# Shaping a nanobody against ribosomal protein mL49

A lone tryptophan, set in a helix among acidic and polar neighbours, is the most distinctive residue of the site considered here. It belongs to the target, large ribosomal subunit protein mL49 of Schizosaccharomyces pombe.

Target sequence: STIASESLRFHVSRTPSKNLPVYLDYKQRGTKILTLIRKIHGDSNALRLRLISTLKMSPKDVYVNKLTNQVVLKGNHIVTVREWLQDQGF

The starting binder is a nanobody of 118 residues: QGQLVESGGGLVQPGGSLRLSCADAGDISTYFYMAWYRQAPGKERELVARIYSDGGPNYADFVKGRFTISRDNAKSTLYLQMNSLKPEDTAMYYCARRDLTPGGQVYWGQGTRVTVSA

Structure prediction before any mutation:
């Protein structure tokens, strides 16, 4: 366990199969890739801001989809996002 | 690529303090994280603390508030402030960095020895 998971304003739950809920979504016939984080509880914008700073991304490239409560990252960040979430204790 | 160089290890009495340093030639603010690991004789290398590019730290449970990871980006240096040292903290301490590249390469320093004994 880590101290960070207890201080975070958000939680990301694993799927029933015990996988982190991070997926790729391909748009425009595969020419545009999005990385999606699902199953977020708590402050999704706090997760967004943390990813912007940690991954050195532009604020315009990471957003919260308010209809689905998902955090969306432009580009393929699936490996790094999964690693970071695991490191936080999720 | 840049070489990680640890310093600040030594012999200290129980309850004492040490500050470890890790110098890197690169811009340490751009790494995914930097970290301290330790390895006692006959044991597996284990995480002590990580600090992410945004300054957010993680600590192993055994740290229990005794150690603080920090960095100075202008000096390209990572630190570990170690307080309330115990004999079980005796180990070789390694600096590590993780670039943002896909595939998750971790680069290691040569280590600095910490000995805590009466």
């Amino acid at each position: 366990s880590t101290i960070a998971s207890e201080s975070l304003r958000f939680h990301v739950s694993r799927t029933p199969s015990k996988n982190l809920p991070v997926y790729l979504d391909y748009k425009q016939r595969g020419t545009k890739i999005l990385t999606l984080i699902r199953k977020i509880h708590g402050d999704s914008n706090a997760l967004r801001l943390r990813l912007i700073s940690t991954l050195k991304m532009s604020p315009k490239d990471v957003y919260v989809n308010k209809l689905t409560n998902q955090v969306v990252l432009k580009g393929n960040h699936i490996v790094t996002v999964r690693e970071w979430l695991q490191d936080q204790g999720f | 690529q840049g070489q990680l160089v640890e310093s600040g290890g030594g012999l200290v009495q129980p309850g004492g303090s040490l500050r470890l340093s890790c110098a890197d030639a690169g811009d340490i603010s751009t790494y995914f994280y930097m970290a301290w690991y330790r390895q006692a004789p006959g044991k597996e290398r284990e995480l002590v603390a990580r600090i992410y590019s945004d300054g957010g730290p993680n600590y192993a449970d055994f740290v229990k508030g005794r150690f603080t990871i920090s960095r100075d980006n202008a000096k390209s240096t990572l630190y570990l402030q170690m307080n309330s040292l115990k004999p079980e903290d005796t180990a070789m301490y390694y600096c590590a960095r993780r670039d943002l590249t896909p595939g998750g390469q971790v680069y290691w320093g040569q280590g600095t020895r910490v000995t805590v004994s009466a």

Numbering runs sequentially along each chain and follows no antibody scheme. All structures and outcomes below are computed from a structural model, so they are plausible but untested.

## 1. F32N, N58K and Y59F

The first design combines F32N in the binder's CDR1 loop with N58K and Y59F in CDR2. The starting nanobody has no reliable placement on the target, so the old residues have no assignable contacts. The design scores below the start. It trades an aromatic ring for an amide, adds a positive charge and removes a hydroxyl, but it too is unplaced, so contacts cannot explain the decline.

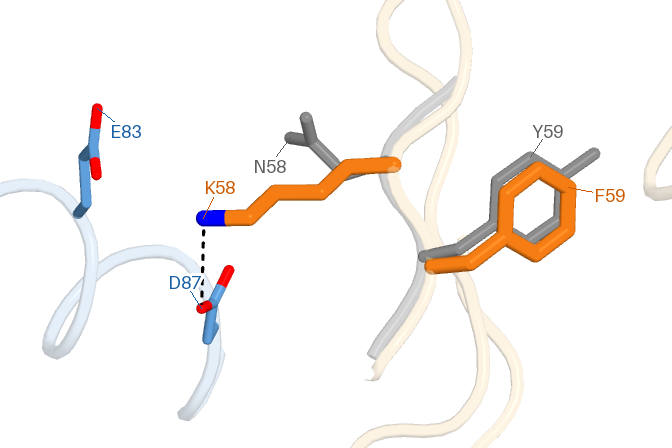
N58K and Y59F near target E83 and D87, with the old binder overlaid on the new pose, old side chains in gray, new ones in orange and target residues in blue. Only one of the repeated predictions is pictured each time, with dashes for its possible hydrogen bonds; the text counts only contacts that most of the models share.

## 2. S53R, D54Y and N58Y

S53R, D54Y and N58Y enlarge three polar CDR2 residues of the unplaced starting binder. Predicted affinity decreases. The bulkier, more positive loop finds no definite position, leaving the cause open.

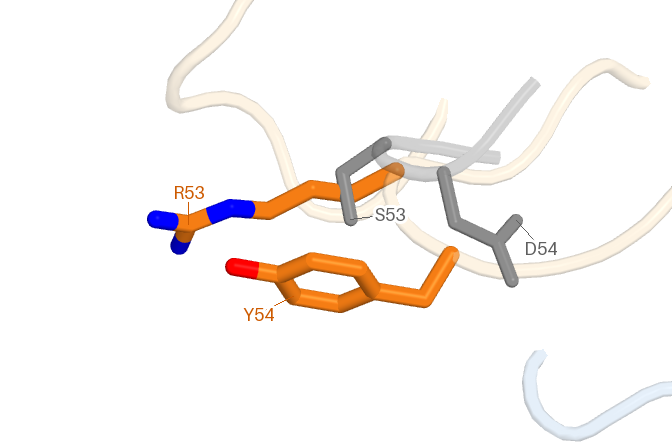
D54Y and S53R, with the old binder overlaid on the new pose and no target residue near enough to draw.

## 3. D54N and L100A

Again from the start, D54N neutralizes a CDR2 carboxylate and L100A shortens a hydrophobic side chain in CDR3. The pair is predicted to impair binding. No dependable interface emerges to show which substitution matters.

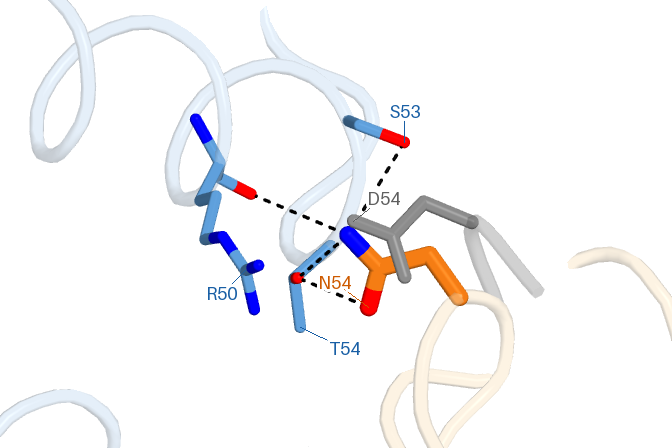
D54N beside target R50, S53 and T54.

## 4. G103P and V106T

G103P and V106T alter two CDR3 residues that have no established partners in the starting binder. Predicted affinity increases greatly, and this design becomes the running best.

The nanobody now adopts a defined position, with P103 resting against target V79 and T106 making no lasting contact. Proline restricts a backbone that glycine leaves flexible, and its ring offers a nonpolar surface to valine. Both effects may help, although the two substitutions are not tested separately.

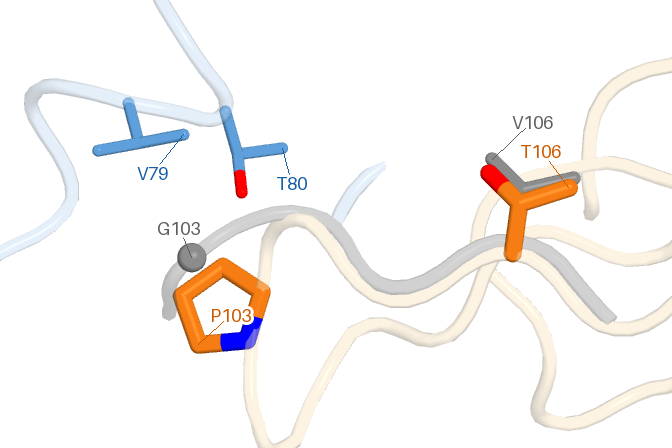
G103P and V106T with target V79 and T80, the old binder superimposed on the new pose.

## 5. Y52N and D54E

This design makes Y52N and D54E in CDR2. Binder Y52 lies against target T54, W84 and D87 and hydrogen bonds to D87 and Q88. Binder D54 forms a salt bridge with target R50 and hydrogen bonds to target S53 and T54.

The design scores far below the running best and loses its defined position. Asparagine probably cannot match the surface or reach of tyrosine, while glutamate keeps the charge but may overshoot the partners of aspartate.

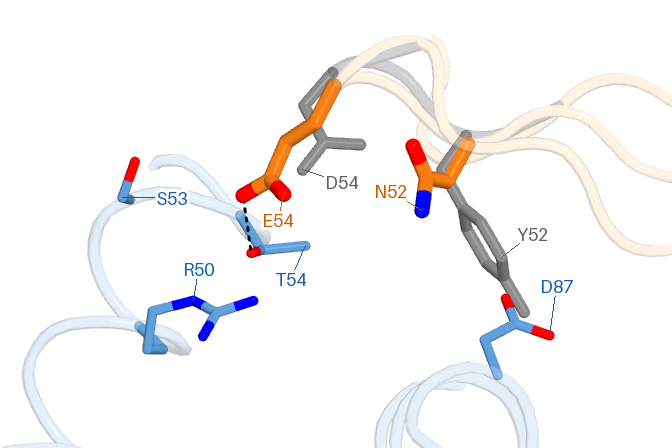
D54E and Y52N with target R50, S53, T54 and D87, the old binder overlaid on the new pose.

## 6. F32T, P57V and N58Y

F32T replaces a CDR1 ring nestled among target T54, T80, E83 and W84. In CDR2, P57V changes a residue that grazes target I3 and A4, and N58Y one that grazes target D87 and Q88.

Predicted affinity decreases sharply, and no reliable complex remains. Loss of the phenylalanine is a likely cause, since threonine would fill much less of that space, but the CDR2 substitutions may contribute.

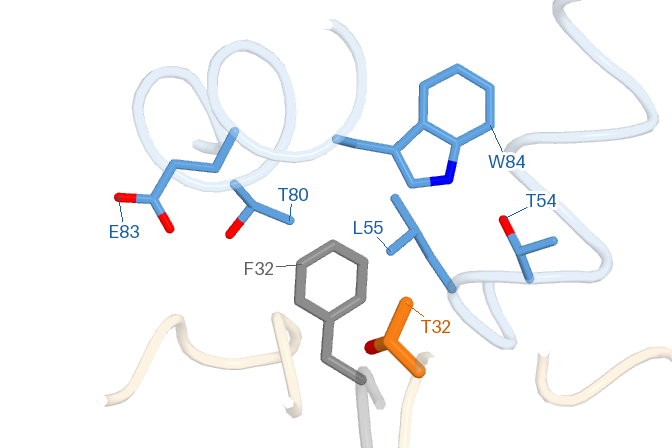
F32T among target T54, L55, T80, E83 and W84.

## 7. P57Y, Y59F and L100N

P57Y and Y59F alter CDR2 residues that only brush the target's N-terminus, while L100N replaces a CDR3 leucine lying against target L55 and K56. Together they are predicted to impair binding severely, and the placement becomes uncertain. An amide is plausibly a poor partner for leucine and the aliphatic stem of lysine, though a bulky tyrosine at binder position 57 could also interfere.

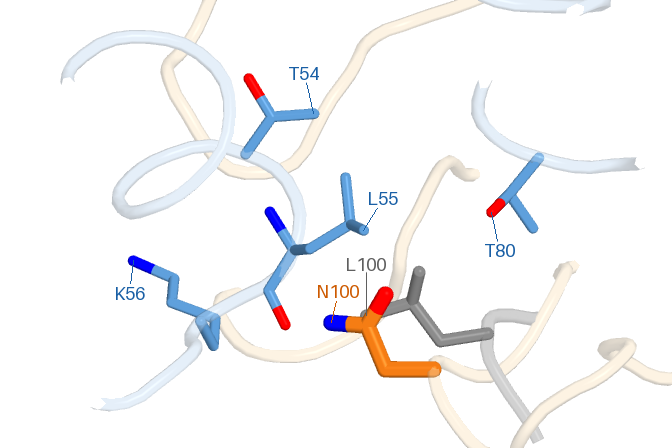
L100N with target T54, L55, K56 and T80.

## 8. T30R, G56I and P57A

T30R changes a CDR1 residue with no persistent target contact. G56I and P57A change CDR2 residues that lightly touch the target, the glycine at R50 and the proline at I3 and A4. The design scores above the running best, and all three substitutions are carried forward.

I56 now leans against target R50, whereas R30 and A57 have no steady partners, and binder D54 loses its packing against target T54. Added nonpolar contact along the arginine side chain may explain the gain, but so may freeing the loop from proline.

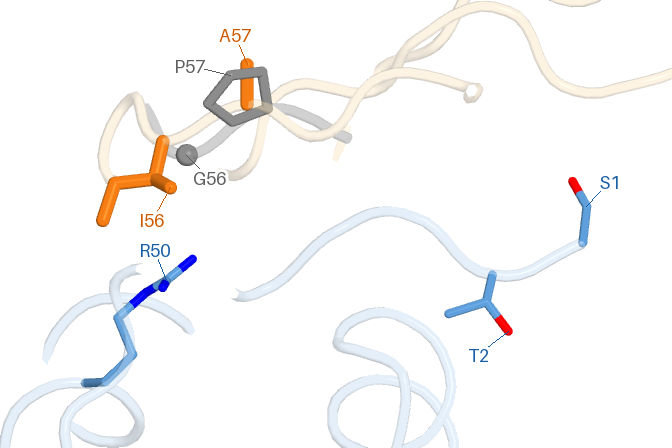
P57A and G56I with target S1, T2 and R50.

## 9. M34N, P103G and Q105Y

M34N in CDR1 accompanies P103G and Q105Y in CDR3. Of the old residues, only P103 steadily touches the target, at V79. Predicted affinity decreases.

None of the new residues holds a contact. Binder Y33 loses its hydrogen bond to target E83, and binder Y52 its packing against target D87. New hydrogen bonds, from binder I28 and S53 to target K56 and from binder G55 to target S1, apparently do not compensate. The result fits a useful role for the proline, although M34N might also disturb the nanobody's own packing.

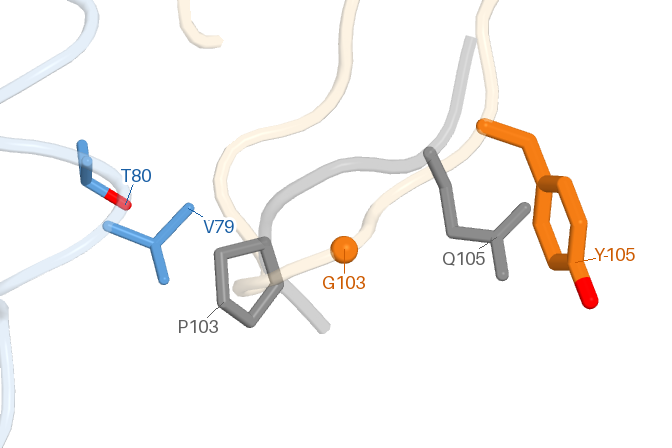
P103G and Q105Y with target V79 and T80.

## 10. R50N, D54K and I56W

R50N, D54K and I56W all fall in CDR2. Binder R50 forms a salt bridge with target D87, while binder D54 and I56 both engage the target's own R50. The design scores far below the running best and has no trustworthy placement. A likely reason is that both salt bridges are removed, and lysine would face a like charge in the former arrangement. Tryptophan may add crowding.

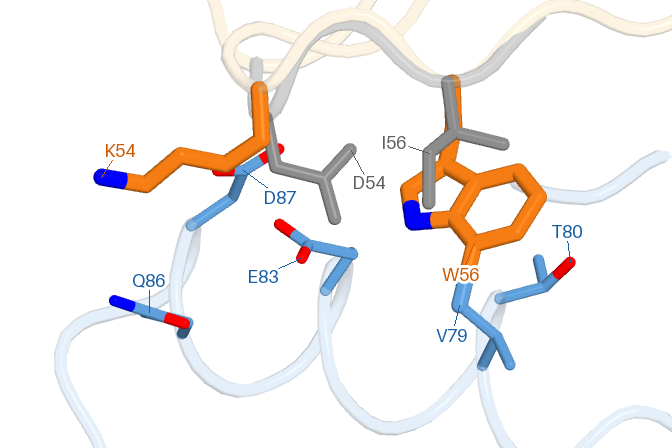
D54K and I56W with target V79, T80, E83, Q86 and D87, the old binder superimposed on the new pose.

## 11. F32T, R50H and S53D

F32T removes the ring beside target W84, R50H replaces the arginine paired with target D87, and S53D replaces a serine that hydrogen bonds to the backbone of target T54. A large decrease in predicted affinity follows, with no settled complex. Histidine is shorter than arginine and mostly uncharged, and aspartate lacks serine's hydrogen bond donor, so either could compound the loss of the ring.

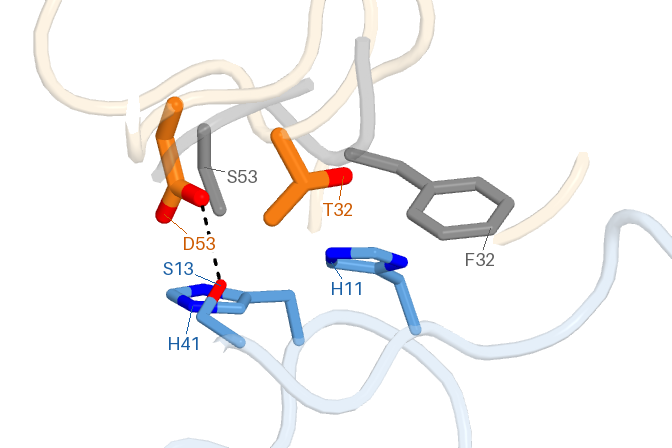
F32T and S53D with target H11, S13 and H41, the old binder overlaid on the new pose.

## 12. F32Y and D54T

F32Y adds a hydroxyl to the ring that meets target T54, T80, E83 and W84, and D54T removes the carboxylate paired with target R50. These substitutions are predicted to impair binding greatly, and the interface is no longer well defined. The broken salt bridge could be enough, so whether the site tolerates tyrosine remains unresolved.

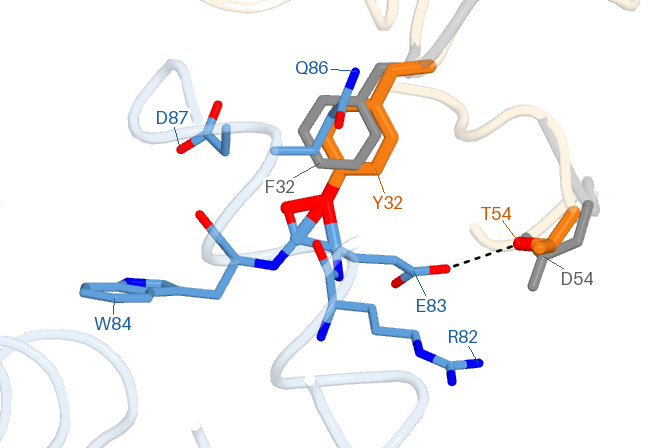
F32Y and D54T with target R82, E83, W84, Q86 and D87, the old binder superimposed on the new pose.

## 13. F32L, Y52F and P103G

F32L and Y52F alter two aromatic residues that touch target W84, and P103G removes the proline beside target V79. Predicted affinity decreases steeply, and the binder cannot be placed with confidence. Leucine lacks a flat ring, and phenylalanine lacks the hydroxyl for bonding to target D87 and Q88. Hydrophobicity alone may be insufficient here, though a looser CDR3 could share the blame.

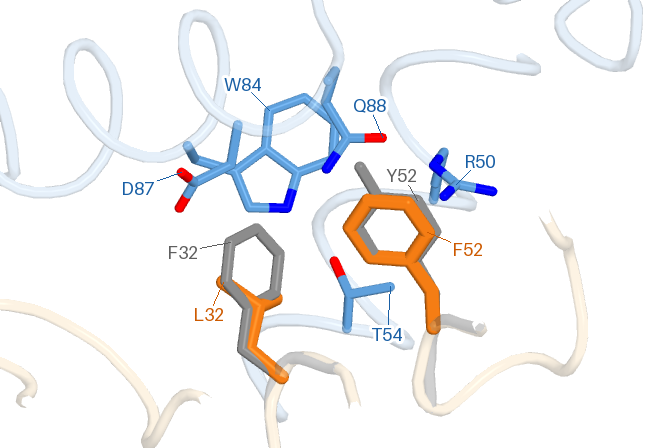
Y52F and F32L with target R50, T54, W84, D87 and Q88, the old binder overlaid on the new pose.

## 14. Y52F, I56G and P103G

Y52F and P103G recur, now with I56G, which removes a side chain resting on target R50. This design also scores far below the running best and lacks a clear position, despite retaining F32. Design 9 keeps a defined interface while carrying P103G, which suggests that losing the tyrosine hydroxyl, the isoleucine or both adds to the cost.

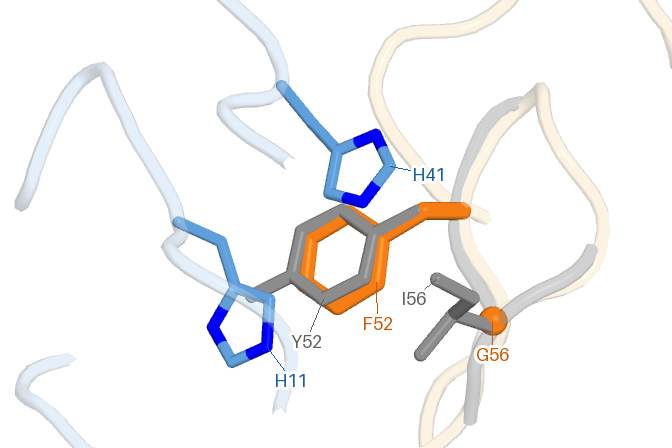
Y52F and I56G with target H11 and H41, the old binder superimposed on the new pose.

## 15. R30T, I56G and P102E

R30T and I56G restore two starting residues, and P102E places an acid in CDR3. Binder I56 contacts target R50, while R30 and P102 have no stable partners. The combination is predicted to improve binding and becomes the running best.

T30 and G56 only skim target K56 and R50, respectively. E102 fits against target N76, H77 and V79, hydrogen bonds to the backbone of I78, V79 and T80, and also bonds to the T80 side chain. Binder R98 gains a hydrogen bond and packing at target T80, and binder D54 regains its packing against target T54. Meanwhile, F32 loses its packing against target E83, and Y52 against target D87.

The glutamate probably caps the start of the target helix, where free backbone NH groups suit a carboxylate. This is the likeliest source of the gain, though P102E is never tested alone.

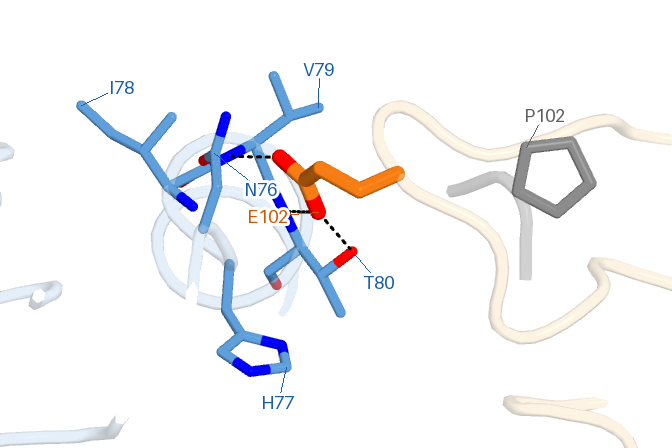
P102E with target N76, H77, I78, V79 and T80.

## What the predictions favor

Design 15 is the best overall, differing from the start by P57A, P102E, G103P and V106T: QGQLVESGGGLVQPGGSLRLSCADAGDISTYFYMAWYRQAPGKERELVARIYSDGGANYADFVKGRFTISRDNAKSTLYLQMNSLKPEDTAMYYCARRDLTEPGQTYWGQGTRVTVSA

It scores far above the starting nanobody, and its interface is predicted with moderate confidence.

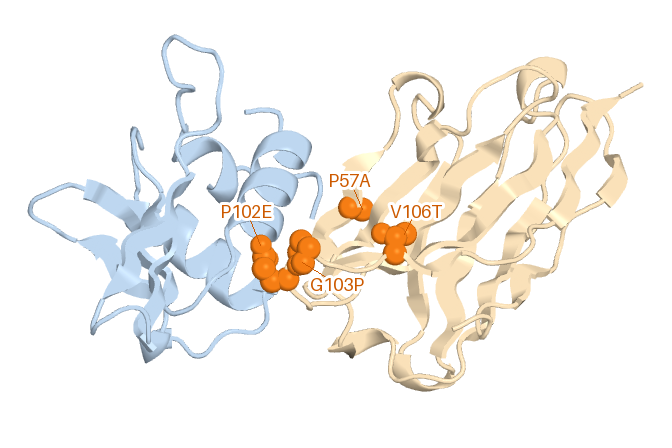
The whole final complex, with the target in pale blue, the binder in pale orange and side chains that differ from the start as orange spheres.

The predictions favor two aromatic binder residues against target W84: phenylalanine at 32 and tyrosine at 52, which also hydrogen bonds to target D87 and Q88. Complementary charges surround them, pairing binder R50 with target D87, binder D54 with target R50, and binder R98 with target E83. Binder S29, Y33 and S53 add hydrogen bonds. In CDR3, the favored residues are leucine at 100 against target L55 and K56, glutamate at 102 at the start of the helix, and proline at 103 beside target V79.

Binder positions 30, 56 and 57 appear more permissive. Although the evidence comes from combined substitutions, the predictions disfavor shrinking the aromatic pair, removing the Y52 hydroxyl, changing the charge or length of the CDR2 salt bridge partners, making position 100 small or polar, and returning position 103 to glycine.